# Side-chain changes in a minibinder against a DUF5082 protein

The surface covered by the binder is mostly helical, a strip of aliphatic and aromatic side chains bordered by charged and polar ones. It belongs to a DUF5082 domain-containing protein from Lachnospiraceae, and the 92-residue minibinder meets it chiefly through helices 3 and 4. All structures and binding changes described here are computed, not measured.

Target sequence: MGTSSDEQRRQRELQNARSQKSGYERERADKESTCRQNREKISRLKTVKSNLETQKAVAKGRYQSLKDYAESGSQFTEWTGNKSTKTANEFNSTIVPGYDTYVDRIDEILDAVCDEITRLENENMQLNGDILHLGSLINSLINTIEKLCN

Starting binder: DEEIDDFFEDKKEKLNKAEKDEDSEDDIDEYADLYEELKKFIEKNAEDDFLKEIIEKANKGFEKAKNKKEKILILGIAFDLALYVYAKILIS

Each round makes substitutions in the incumbent, the best binder so far, and is judged against it. Only predicted improvements are carried forward.

## Helix 4 and the binder's periphery

Round 1 tests A87->S in helix 4, where the alanine rests against target I109. Predicted binding worsens, and the variant cannot be placed reliably on the target. The site may be too snug and nonpolar for an added hydroxyl.

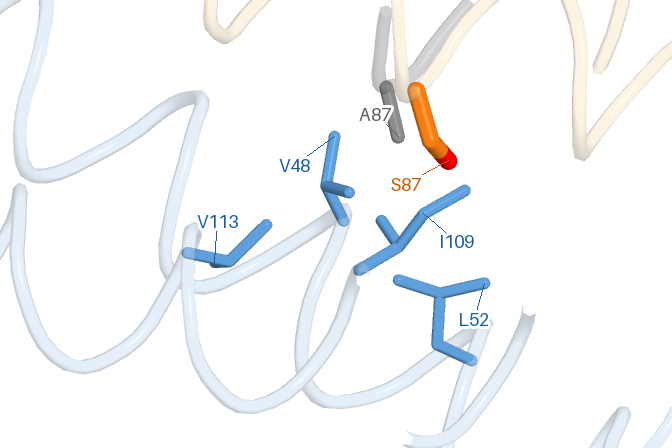
A87->S beside target V48, L52, I109 and V113, with the old side chain gray, the new one orange and target residues blue. Only one of the repeated predictions is pictured each time, with dashes for its possible hydrogen bonds; the text counts only contacts that most of the models share.

Round 2 makes D1->G + N67->V in the binder's loops, where D1 lies against target R44 and N67 hydrogen-bonds to target Q75. On this prediction, binding would be about the same. The glycine only grazes R44 and the valine brushes target E78, while binder K66 loses its salt bridge to E78. These peripheral contacts appear dispensable.

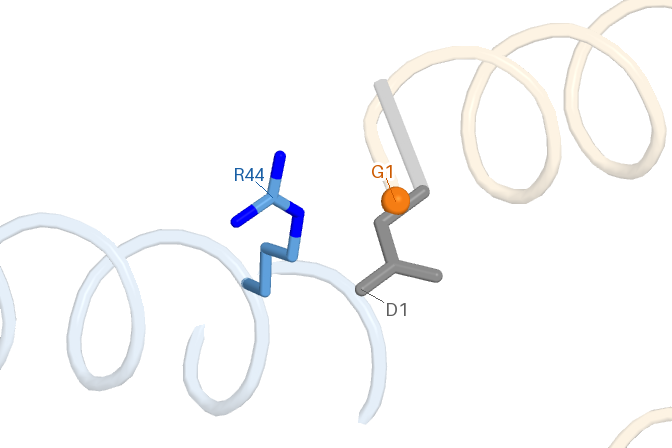
D1->G beside target R44.

Round 3 introduces K57->G + I91->G. The lysine forms a salt bridge with target E90 and covers T94 and I95; the isoleucine meets target I109, A112 and V113. The pair is a large setback for modelled binding, and no dependable pose emerges. Glycine removes side-chain packing and tends to destabilize helices, so either substitution could be responsible.

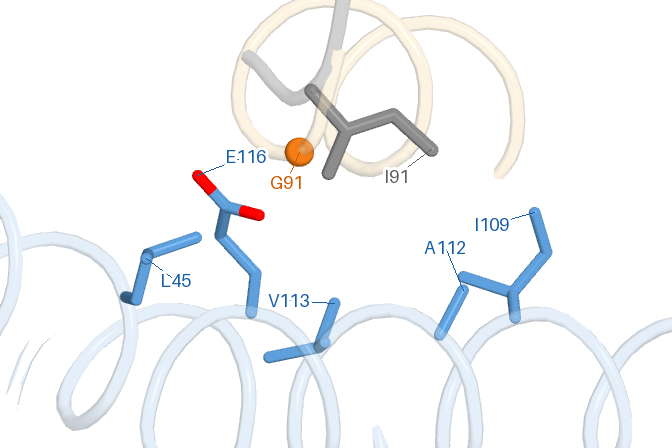
I91->G among target L45, I109, A112, V113 and E116.

Round 4 tries D5->P in helix 1, replacing an aspartate that touches target R44 and pairs with its charge. Scored against the target, the variant shows essentially no change in predicted affinity. Proline keeps the contact without the salt bridge, suggesting that this charge pair contributes little.

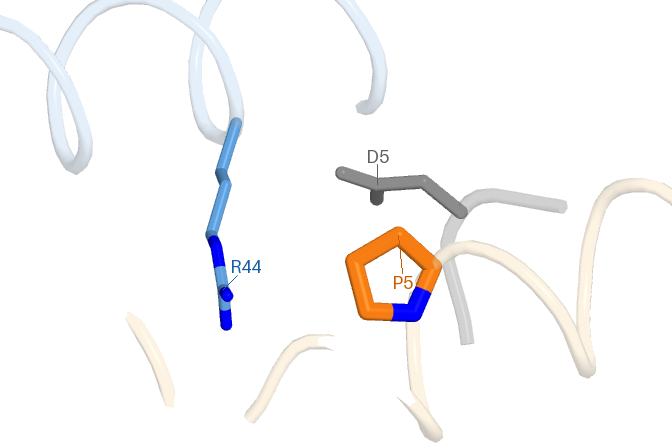
D5->P beside target R44.

## The face of helix 4

Round 5 combines I74->L + A87->R, at positions that contact target W79 and I109, respectively. The prediction makes this a likely setback, and a large one. No trustworthy pose results. A long, charged arginine plausibly fits badly in the nonpolar space around the alanine, although the leucine may share the blame.

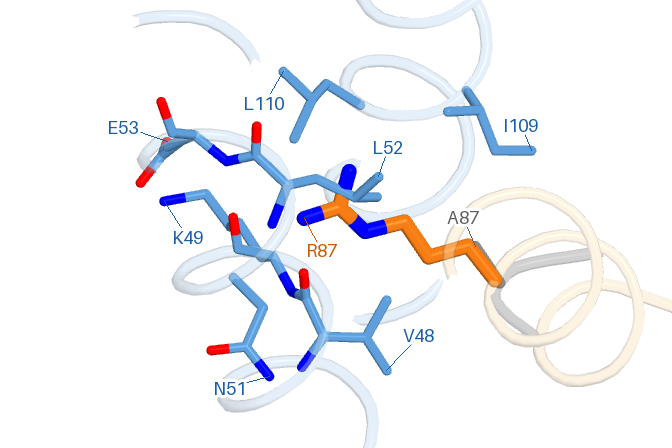
A87->R, laid onto the earlier design's pose, near target V48, N51, L52 and I109.

Round 6 tests I77->E + L90->A. The isoleucine touches target L66; the leucine lies across target R44, L45 and V48 and makes a backbone hydrogen bond to K41. Per the model, the pair probably impairs recognition of the target, and the binder's placement becomes uncertain. Burying a charge beside L66 and shrinking a hydrophobic side chain could each be costly.

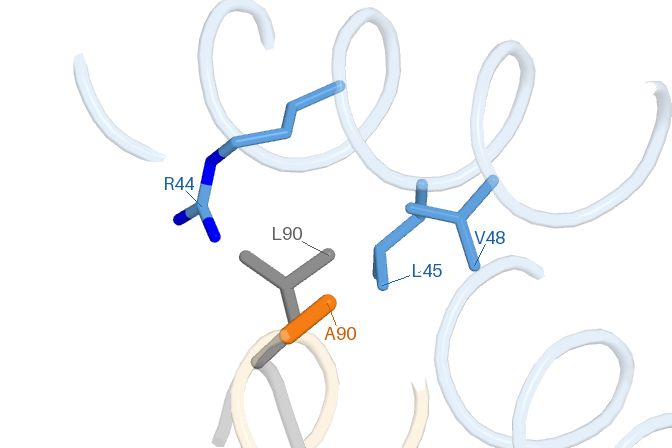
L90->A beside target R44, L45 and V48.

Round 7 concerns I77->K + F79->S, whose original residues meet target L66 and Q55, respectively. Here computed binding worsens greatly, again without a reliable pose. Both charges at binder position 77 now accompany losses, which suggests a need for a nonpolar residue, though neither is tested alone.

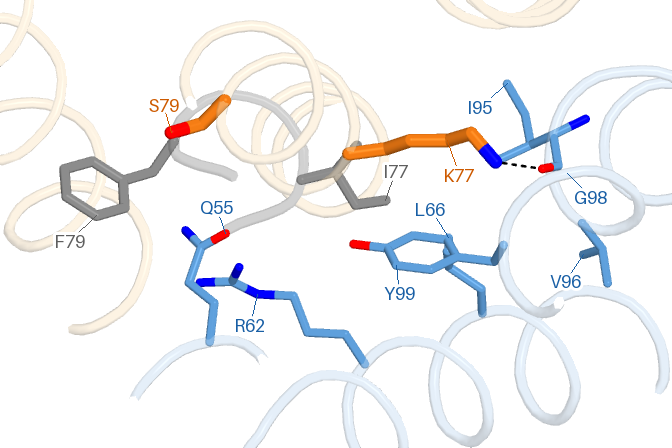
I77->K + F79->S with target Q55, R62, L66, I95 and Y99.

Round 8 makes K64->E + L73->V. The lysine leans on target W79, and the leucine contacts target R62, S65, L66 and F76. On this prediction, binding would be little different. The glutamate hydrogen-bonds to target T87 and the valine meets W79, perhaps offsetting the contacts given up. The starting design remains the incumbent.

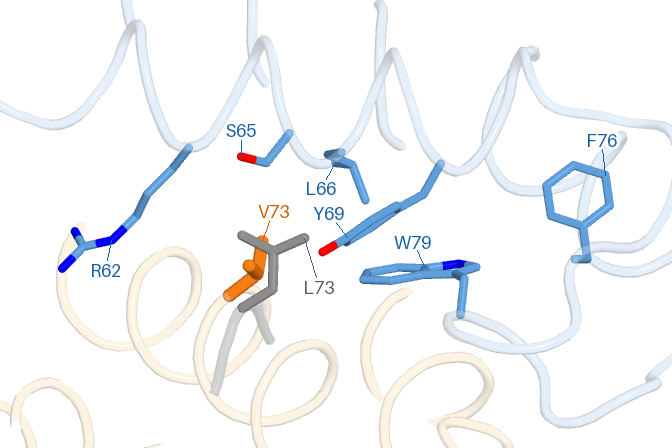
L73->V among target R62, S65, L66, Y69, F76 and W79.

## Helix 3 and the preceding loop

Round 9 introduces D48->E + F50->Y. The loop aspartate has no persistent partner on the target, while the phenylalanine rests on target R105. In this binder, the pair is a predicted improvement for binding, and the variant becomes the incumbent. Binder E48 forms a salt bridge with R105, and Y50 spreads over target G98, T101, Y102 and R105. Glutamate's extra methylene plausibly brings its charge within reach of the arginine, but the broader aromatic contact may matter as well.

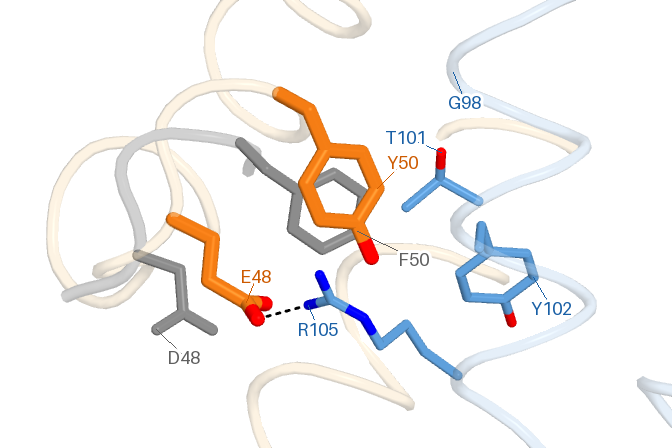
D48->E + F50->Y with target G98, T101, Y102 and R105.

Round 10 tries I54->V, where the incumbent's isoleucine sits against target G98. The variant shows a gain in computed affinity and is carried forward. Valine touches target T94 and I95 as well as G98, although a few contacts elsewhere lapse. The shorter side chain, still nonpolar and branched, may let the helices settle together more comfortably.

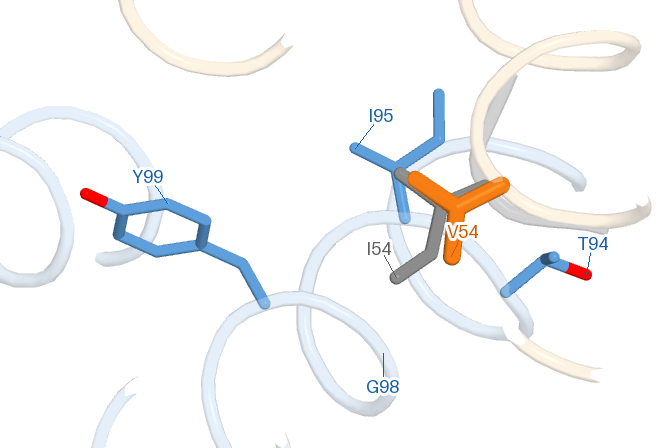
I54->V beside target T94, I95, G98 and Y99.

## The C-terminal half of helix 4 and the flanking contacts

Round 11 tests Y84->F, removing the hydroxyl from a ring that lies against target Y102 and I109. By the prediction, this is likely a setback. Phenylalanine keeps both partners and adds target R105, so the contacts do not explain the loss.

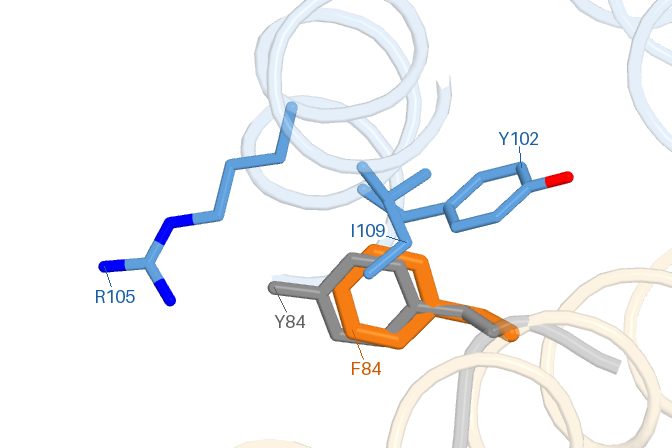
Y84->F beside target Y102, R105 and I109.

Round 12 combines K12->R + I91->L. The helix 1 lysine hydrogen-bonds to target N51, and the isoleucine touches target A112 and V113. Per the model, the pair probably leaves recognition intact, and it is not retained. Arginine only skims target N51 and Q55, whereas leucine adds contacts with target I109 and E116. The effects may cancel, or both may be small.

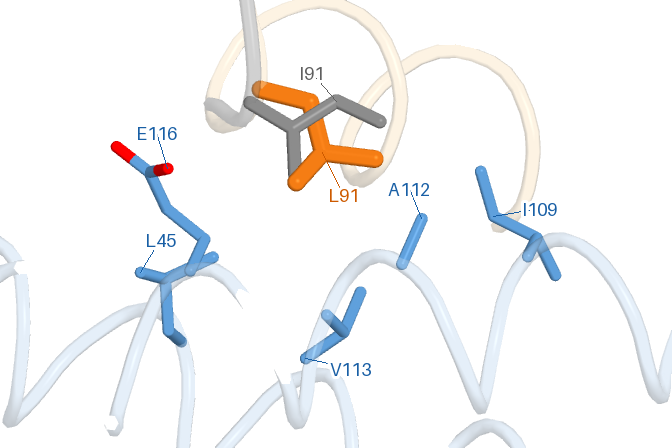
I91->L among target L45, I109, A112, V113 and E116.

Round 13 examines K12->R + K88->Q, replacing the lysine bonded to target N51 and another that rests on target I109. Predicted binding improves, and both substitutions enter the incumbent. This time the arginine keeps the hydrogen bond and lies along target N51 and T54, while the glutamine scarcely reaches I109. Binder K64 also gains a hydrogen bond to target T87, and binder Y84 meets target R105. Arginine's broad polar head may suit this patch, but given round 12, neither substitution can take sole credit.

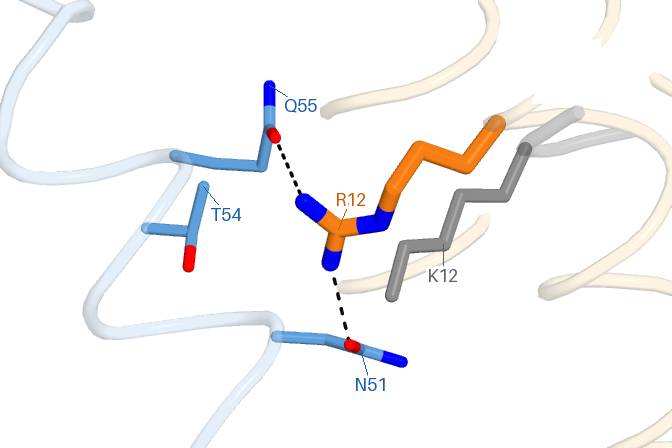
K12->R beside target N51, T54 and Q55.

Round 14 makes E53->T + A87->L, where the glutamate grazes target T94 and the alanine contacts target I109. On this prediction, binding would be much weaker. Threonine likewise just brushes T94, but leucine meets target V48 and L52 instead of I109, and the hydrogen bonds from binder R12 and K64 disappear. Extra bulk at position 87 may lever the binder out of register, though the threonine's part is not separated.

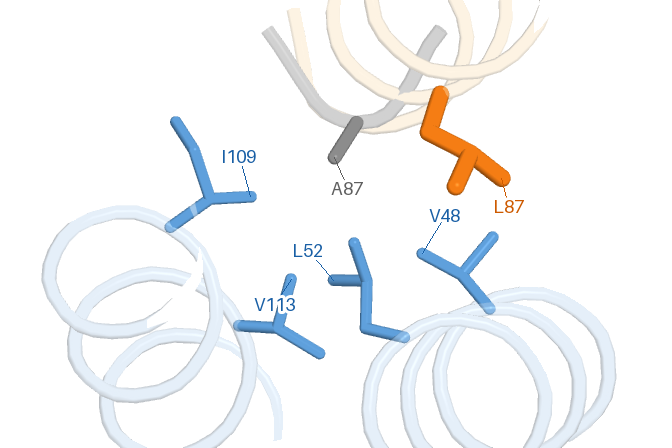
A87->L among target V48, L52, I109 and V113.

Round 15 introduces E48->D + K64->R, altering the glutamate paired with target R105 and the lysine bonded to target T87. Together they are a setback for modelled binding, and the incumbent stands. Arginine preserves the hydrogen bond, but aspartate finds no lasting partner, and binder Y50, V54 and Y84 lose some packing. This agrees with round 9 in suggesting that reach matters at position 48, although neither round isolates it.

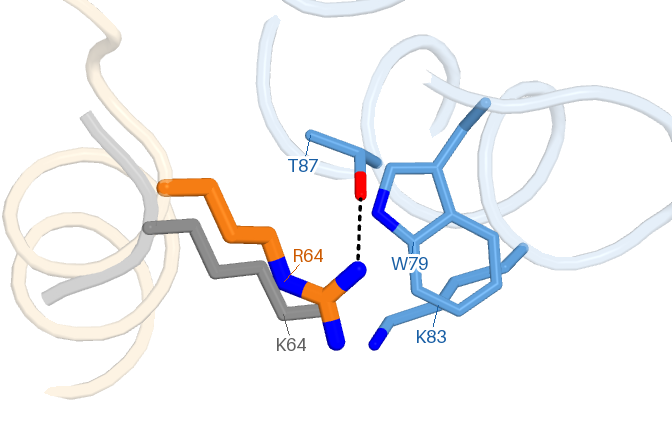
K64->R beside target W79, K83 and T87.

## The interface as a whole

The best design is the round 13 variant, which carries K12->R + D48->E + F50->Y + I54->V + K88->Q. It is predicted to bind far better than the start, with a confidently modelled interface.

Final binder: DEEIDDFFEDKREKLNKAEKDEDSEDDIDEYADLYEELKKFIEKNAEEDYLKEVIEKANKGFEKAKNKKEKILILGIAFDLALYVYAQILIS

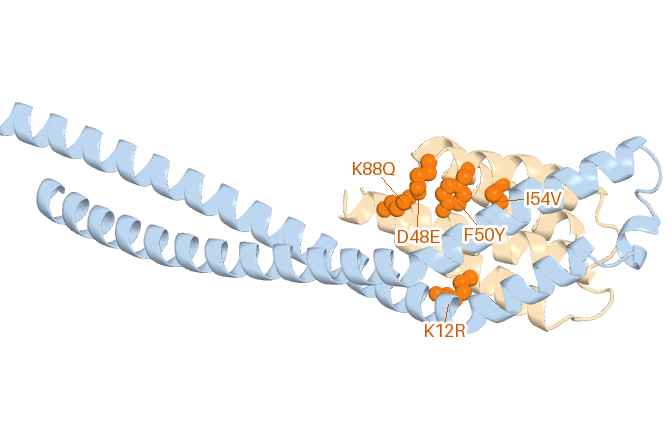
The final complex, with the target pale blue, the binder pale orange and side chains that differ from the start as orange spheres.

The predictions favor a largely nonpolar face on binder helix 4. Its I77 covers target L66 and Y99, while L83, A87, L90 and I91 line the patch formed by target L45, V48, L52, I109 and V113. Position 87 appears to need a small, nonpolar residue, position 91 a substantial aliphatic one, and position 84 tyrosine over phenylalanine. Binder D80, never varied, supplies a polar link to target Q55, R62 and Y99.

Around this core, the predictions favor valine over isoleucine at binder position 54. With less certainty, because they arrive in pairs, they favor E48 reaching target R105 alongside Y50, and R12 meeting target N51 with Q88 present. Binder positions 1, 5 and 67 look tolerant. The changes to avoid, on the same computed evidence, are added bulk or polarity at 87, charge at 77, and trimming the packing side chains at 57, 79, 90 and 91, although most of these are tested only in combination.